The target is a bacterial putative gamma-glutamylcyclotransferase.

Target sequence: MERLFVYGTLAPGRSNHYVLEDISGNWEAATLTAYMLDEGWGLEQGFPGIVPSDEGKEVRGSVFSSDHLSEYWSMIDEFEGSDYQRVLVQVRIESDEVIEAYVYALAT

Starting nanobody, numbered sequentially along its chain: QLQLVESGGGLVQAGGSLRLSCTASGSANIMGWFRQGPGKEREFVAVILVRTGRTYYVDSVKGRFTISRDNAKNTLYLQMNSLKSEDTAVYYCAAIRQIERRFYWYWGKGTRVTVSS

All structures and binding outcomes here are computed predictions, not measurements.

Step 1. The binder's Trp105 lies against target Tyr35, Val51 and Ser53 and hydrogen-bonds to the backbone of Pro52, while its Arg101 grazes target Arg86, Val87 and Leu88. What does Arg101→Gly/Trp105→Pro do?

Prediction: The pair is expected to hurt, so the starting design remains the baseline. The variant cannot be placed reliably on the target. Losing the large indole ring is a plausible cause, but this step cannot separate the two mutations.

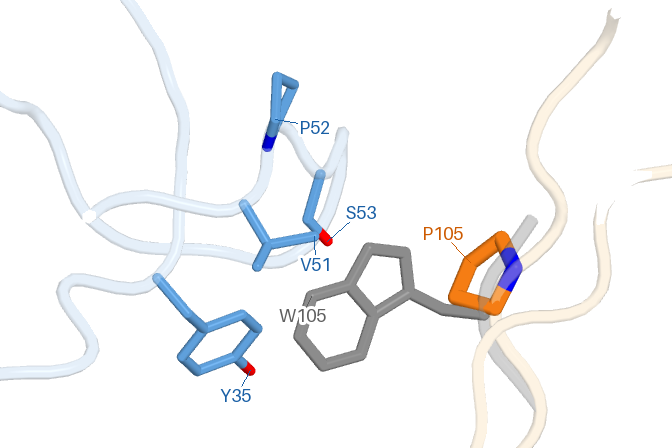
Trp105→Pro overlaid on the baseline pose, with the old side chain in gray, the new one in orange and target Tyr35, Val51, Pro52 and Ser53 in blue. In every panel, a dashed line is a polar contact in that particular model; the text counts only contacts that most of the models share.

Step 2. What happens with Trp105→Pro alone, which replaces the ring resting on target Tyr35, Val51 and Ser53?

Prediction: It is predicted to destabilize the complex and is dropped. No dependable pose emerges. Proline lacks both the broad surface of tryptophan and its hydrogen-bond donor, and it may also distort the binder's backbone.

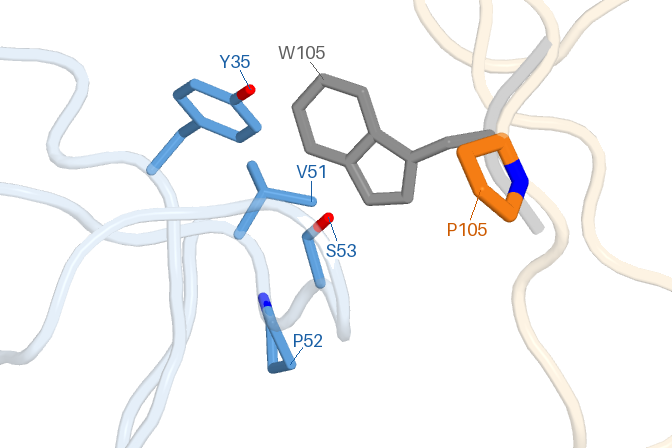
Trp105→Pro superimposed on the baseline, beside target Tyr35, Val51, Pro52 and Ser53.

Step 3. Binder Ile30 rests against target Thr108, and binder Arg101 lightly brushes the target strand from Arg86 to Leu88. How does Ile30→Phe/Arg101→Met fare?

Prediction: This combination is expected to hurt, and the baseline stands. The binder's placement becomes uncertain. Phenylalanine may be too bulky, or methionine may lack a useful polar group, but neither is tested alone.

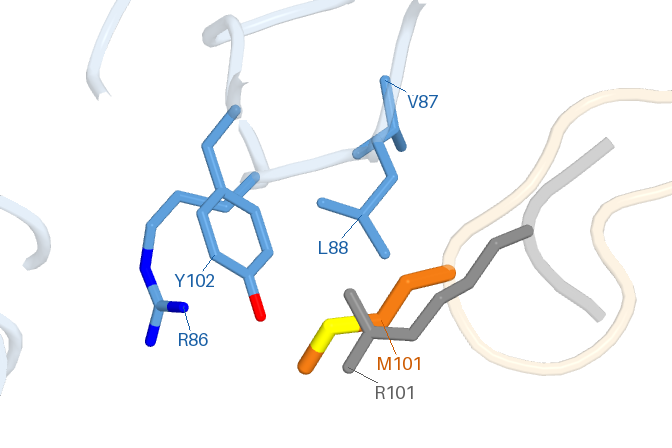
Arg101→Met near target Arg86, Val87, Leu88 and Tyr102.

Step 4. Binder Trp105 both covers target Tyr35 and Val51 and bonds to the Pro52 backbone. What follows from Trp105→Ser?

Prediction: A less stable complex is predicted, so tryptophan stays. The model finds no trustworthy arrangement. Serine can form hydrogen bonds, but it is probably too short to reach the same partner or cover the hydrophobic patch.

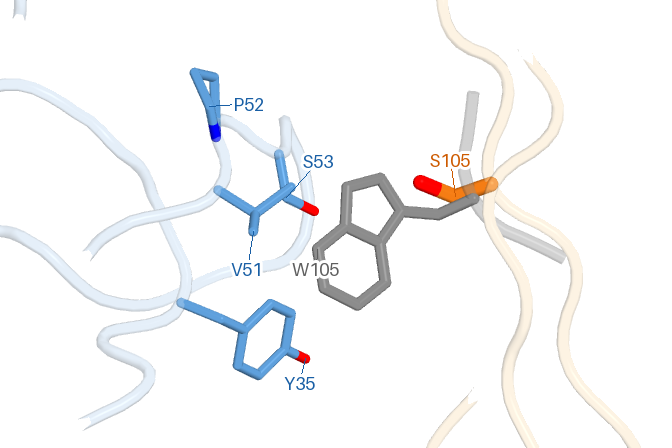
Trp105→Ser overlaid on the baseline pose, with target Tyr35, Val51, Pro52 and Ser53.

Step 5. The binder's Arg54 forms a salt bridge with target Asp83. What is the effect of Arg54→Asp?

Prediction: The mutation is expected to hurt and is not kept. Its new contacts cannot be read with confidence. Reversing the charge likely turns an attraction into a repulsion between two carboxylates.

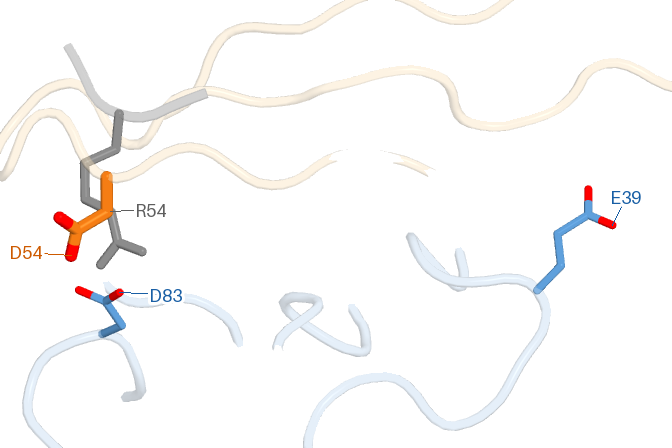
Arg54→Asp with target Glu39 and Asp83.

Step 6. How does the complex respond to Trp105→Ile, at the binder position facing target Tyr35, Val51, Pro52 and Ser53?

Prediction: Isoleucine is predicted to destabilize it, leaving the baseline unchanged. The pose is again unresolved. Hydrophobic character alone seems insufficient here, since a short branched chain offers neither a flat aromatic face nor a side-chain hydrogen bond.

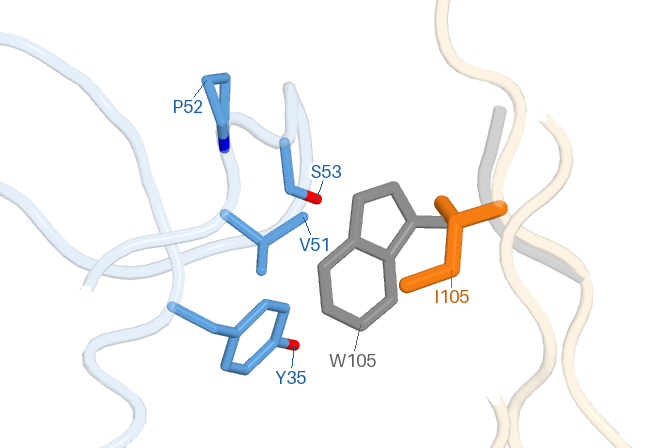
Trp105→Ile superimposed on the baseline, among target Tyr35, Val51, Pro52 and Ser53.

Step 7. Binder Arg101 skims target Arg86 to Leu88, and binder Trp105 sits on the patch around target Tyr35. What comes of Arg101→Ser/Trp105→Ile?

Prediction: Together they are expected to hurt, and both are discarded. No reliable binding geometry appears. Trp105→Ile is unfavorable by itself and could account for the result, so the effect of serine remains unknown.

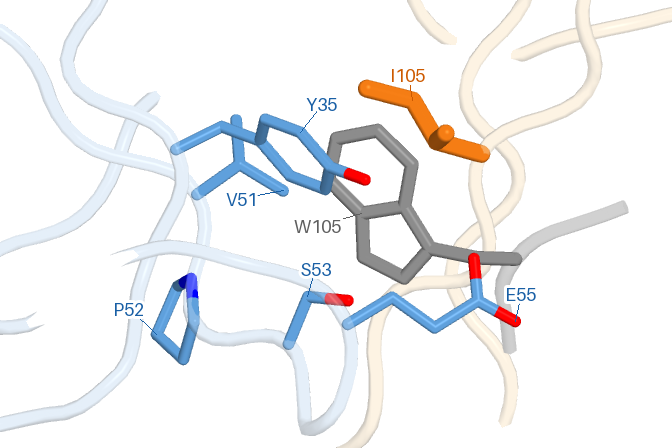
Trp105→Ile with target Tyr35, Val51, Pro52, Ser53 and Glu55.

Step 8. The binder's Ile96 only grazes target Val51, while its Phe103 presses against target Val51, Pro52 and Val87. What does Ile96→Leu/Phe103→Val do?

Prediction: The pair is predicted to stabilize the complex and becomes the baseline. Leu96 lightly touches target Val51 and Pro52, Val103 just reaches Pro52, and the binder shifts. Binder Ile30 now meets target Val51, binder Phe44 meets target Tyr35, and binder Arg42 forms a salt bridge with target Glu55. In exchange, binder Val47 leaves target Leu37, and binder Trp107 leaves target Tyr35 and Glu55. The benefit may come from this reseating, though the step cannot assign it to either mutation.

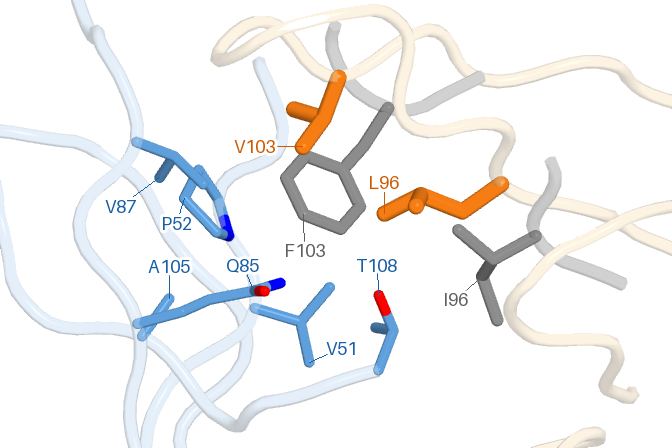
Ile96→Leu/Phe103→Val with target Val51, Pro52, Gln85, Val87, Ala105 and Thr108.

Step 9. Binder Asn29 lies against target Thr108. What results from Asn29→Asp, which adds a negative charge at nearly the same size?

Prediction: It is expected to help and is carried forward. Asp29 touches the same threonine, so the contacts do not explain the gain.

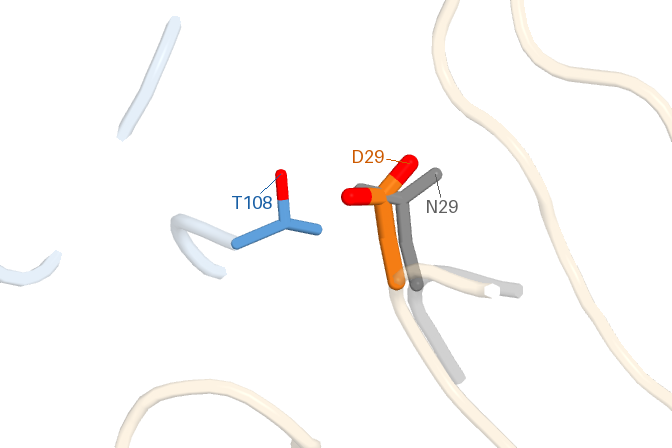
Asn29→Asp beside target Thr108.

Step 10. In this baseline, binder Tyr56 contacts target Leu37, Asp38 and Leu106 and hydrogen-bonds to the backbone of Phe47. How does Tyr56→Ile fare?

Prediction: It is predicted to destabilize the complex severely, so tyrosine stays. Ile56 retains only target Leu37. Binder Leu49 picks up target Leu106, but binder Ile30 loses target Val51, and binder Arg51 and Gln98 lose contacts with target Thr108. Isoleucine probably lacks the reach of the ring, and it has no hydroxyl to offer.

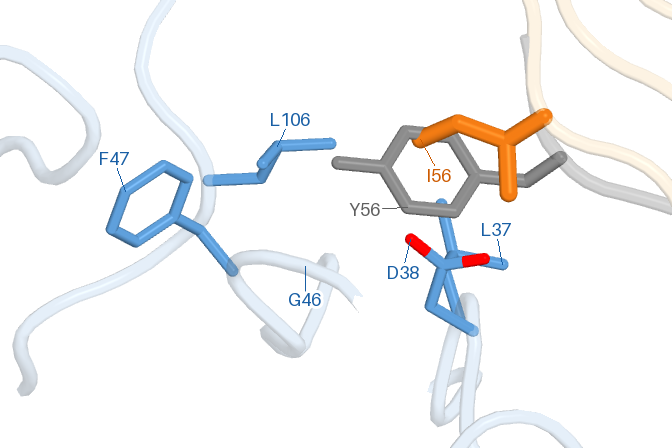
Tyr56→Ile among target Leu37, Asp38, Gly46, Phe47 and Leu106.

Step 11. What about Tyr56→Arg, which puts a long, charged side chain where tyrosine meets target Leu37, Asp38, Phe47 and Leu106?

Prediction: This is expected to hurt greatly and is rejected. The binder has no well-defined position. Although arginine could in principle pair with target Asp38, both replacements suggest that the site prefers a rigid ring with a polar tip.

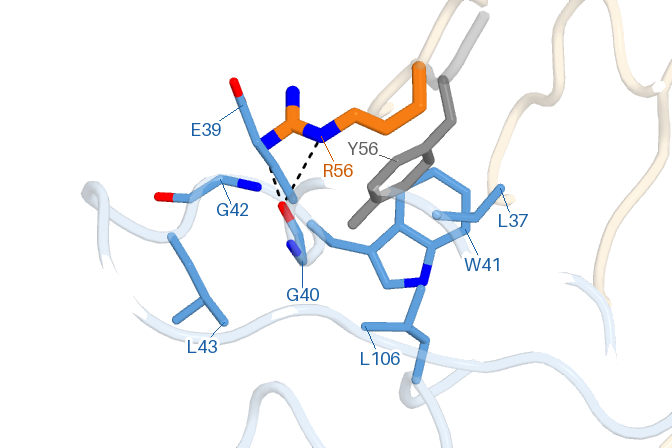
Tyr56→Arg near target Leu37, Glu39, Trp41, Leu43 and Leu106.

Step 12. Binder Gln98 leans on target Val87 and hydrogen-bonds to target Thr108. What does Gln98→Met change?

Prediction: Stability is expected to stay about the same, and the baseline keeps glutamine. Met98 lies against target Gln85, Val87 and Thr108 without the hydrogen bond. The added packing may roughly repay that loss.

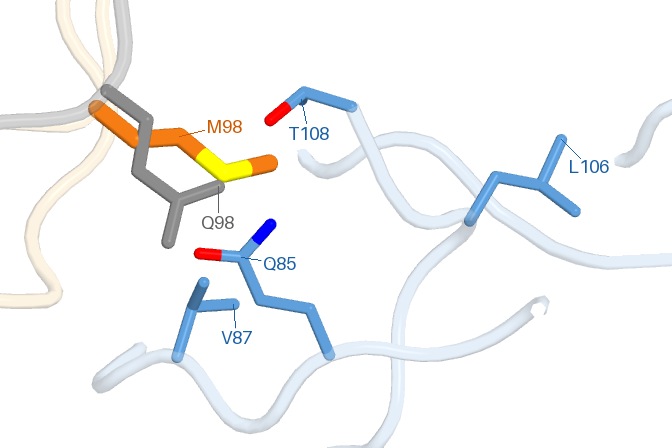
Gln98→Met with target Gln85, Val87, Leu106 and Thr108.

Step 13. With binder Gln98 still touching target Val87 and Thr108, what is the effect of Gln98→Leu?

Prediction: Leucine is predicted to stabilize the complex and joins the baseline. It nestles against target Gln85 and Val87, while binder Ile30 gains target Ala107 and binder Val103 settles on target Pro52. Binder Asp29, Ile30 and Arg51 give up contacts with target Thr108. Since methionine brings no gain, the compact branched shape of leucine probably matters beyond simply being nonpolar.

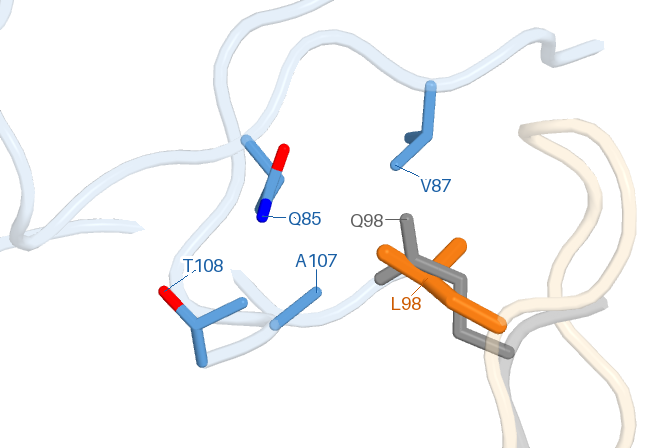
Gln98→Leu with target Gln85, Val87, Ala107 and Thr108.

Step 14. The binder's Arg102 lies along target Leu88 and makes a salt bridge with target Glu100. What follows from Arg102→Val?

Prediction: A large loss of stability is predicted, and arginine is retained. Val102 makes no lasting contact, and its neighbor Val103 comes away from target Pro52 and Val87. Binder Ile30 leaves target Ala107, and the contacts of binder Asp29, Ile30 and Arg51 with target Thr108 return. The length and charge of arginine likely hold this binder loop in place.

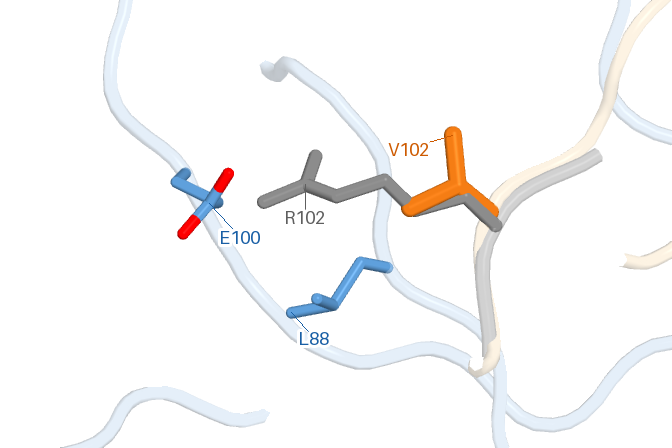
Arg102→Val beside target Leu88 and Glu100.

Step 15. Binder Trp105 still covers target Tyr35, Val51 and Ser53 and bonds to the Pro52 backbone. How does Trp105→Leu fare in this baseline?

Prediction: It is expected to hurt badly and is dropped. No convincing pose is found. Like proline, serine and isoleucine, leucine apparently cannot replace the combination of breadth and hydrogen bonding that the indole provides.

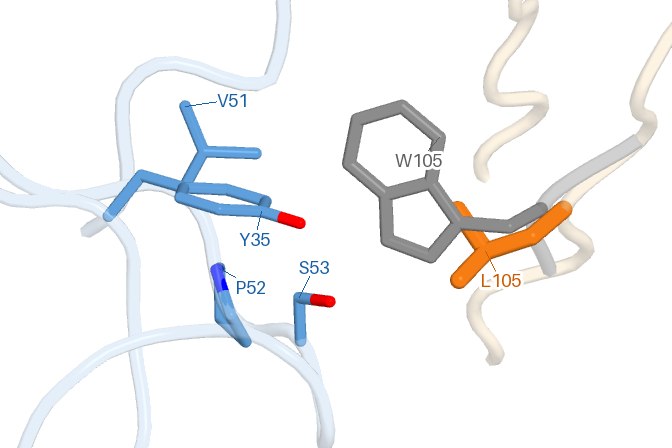
Trp105→Leu overlaid on the baseline pose, facing target Tyr35, Val51, Pro52 and Ser53.

Step 16. Binder Ile30 touches target Val51 and Ala107, and binder Arg102 engages target Leu88 and Glu100. What does Ile30→Arg/Arg102→Tyr do?

Prediction: The pair is predicted to destabilize the complex strongly, so the baseline holds. The resulting geometry is uncertain. One mutation brings charge to a nonpolar spot and the other removes the charge needed for a salt bridge, so either or both could be responsible.

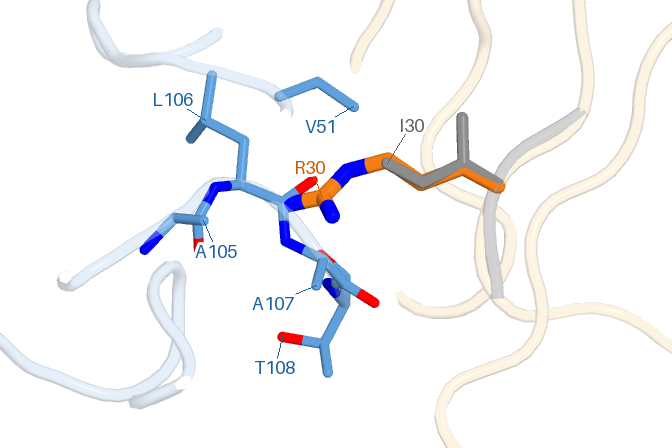
Ile30→Arg superimposed on the baseline, with target Val51, Ala105, Leu106, Ala107 and Thr108.

Step 17. Binder Leu96 makes only glancing contact with target Val51. What happens with Leu96→Ile, which restores the starting residue?

Prediction: The reversal is expected to hurt greatly, and leucine stays. Ile96 sits more firmly on target Val51, but binder Ile30 loses target Val51 and Ala107, and binder Leu98 loses target Val87. Branching closer to the backbone may disturb how these neighbors fit. This supports a role for Leu96 in the current baseline, while Val103 remains untested alone.

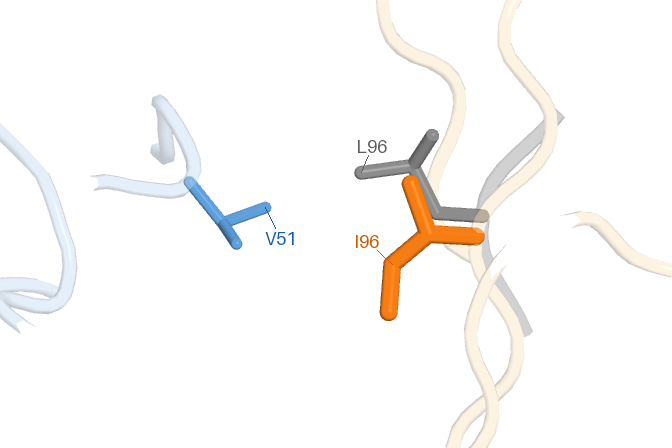
Leu96→Ile next to target Val51.

Step 18. What results from Ile30→Leu, at the binder position resting on target Val51 and Ala107?

Prediction: Little change in stability is expected, and the baseline keeps isoleucine. Leu30 holds on to target Val51 but not Ala107, which suggests that either aliphatic shape can serve here.

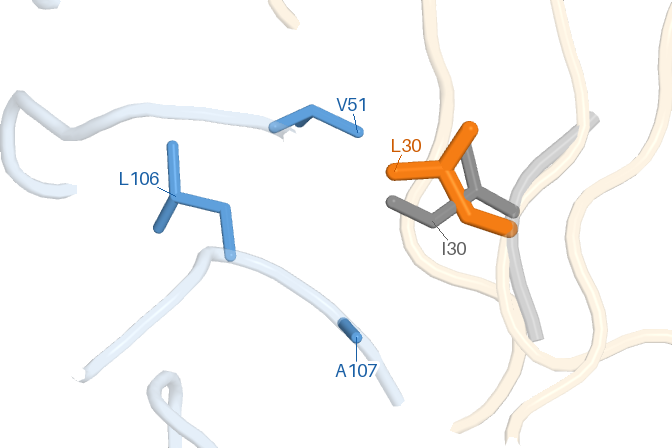
Ile30→Leu with target Val51, Leu106 and Ala107.

The best design of the series carries Asn29→Asp/Ile96→Leu/Gln98→Leu/Phe103→Val. It is predicted to form a far more stable complex than the starting design, with moderate confidence in the modeled interface.

Final sequence: QLQLVESGGGLVQAGGSLRLSCTASGSADIMGWFRQGPGKEREFVAVILVRTGRTYYVDSVKGRFTISRDNAKNTLYLQMNSLKSEDTAVYYCAALRLIERRVYWYWGKGTRVTVSS

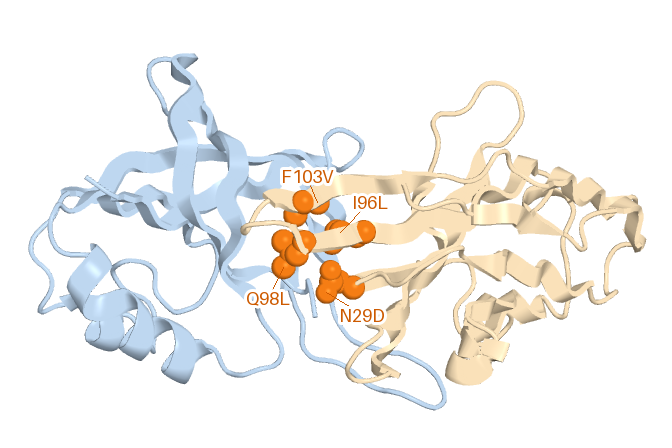
The whole final complex, with the target in pale blue, the binder in pale orange and the side chains that differ from the start as orange spheres.

Against this target, the predictions favor aromatic anchors supported by well-placed positive charges. Binder position 105 calls for tryptophan, which covers target Tyr35, Val51 and Ser53 and bonds to the Pro52 backbone. Position 56 calls for tyrosine, which meets target Leu37 and Leu106 and bonds to the Phe47 backbone. Arginine is favored at binder positions 54 and 102, opposite target Asp83 and Glu100 respectively.

Around these anchors, the models prefer aliphatic side chains of suitable shape: leucine at 98 against target Gln85 and Val87, leucine at 96 near target Val51, and isoleucine or leucine at 30. Binder Val103 fits beside target Pro52 and Val87, though its own contribution is unknown, and binder Asp29 is favored for reasons the contacts do not reveal.

The predictions argue against shrinking Trp105, trading Tyr56 for an aliphatic or charged residue, reversing the charge at 54, and placing valine at 102. They also disfavor isoleucine at 96, where a residue with little direct contact appears to govern how well its neighbors meet the target.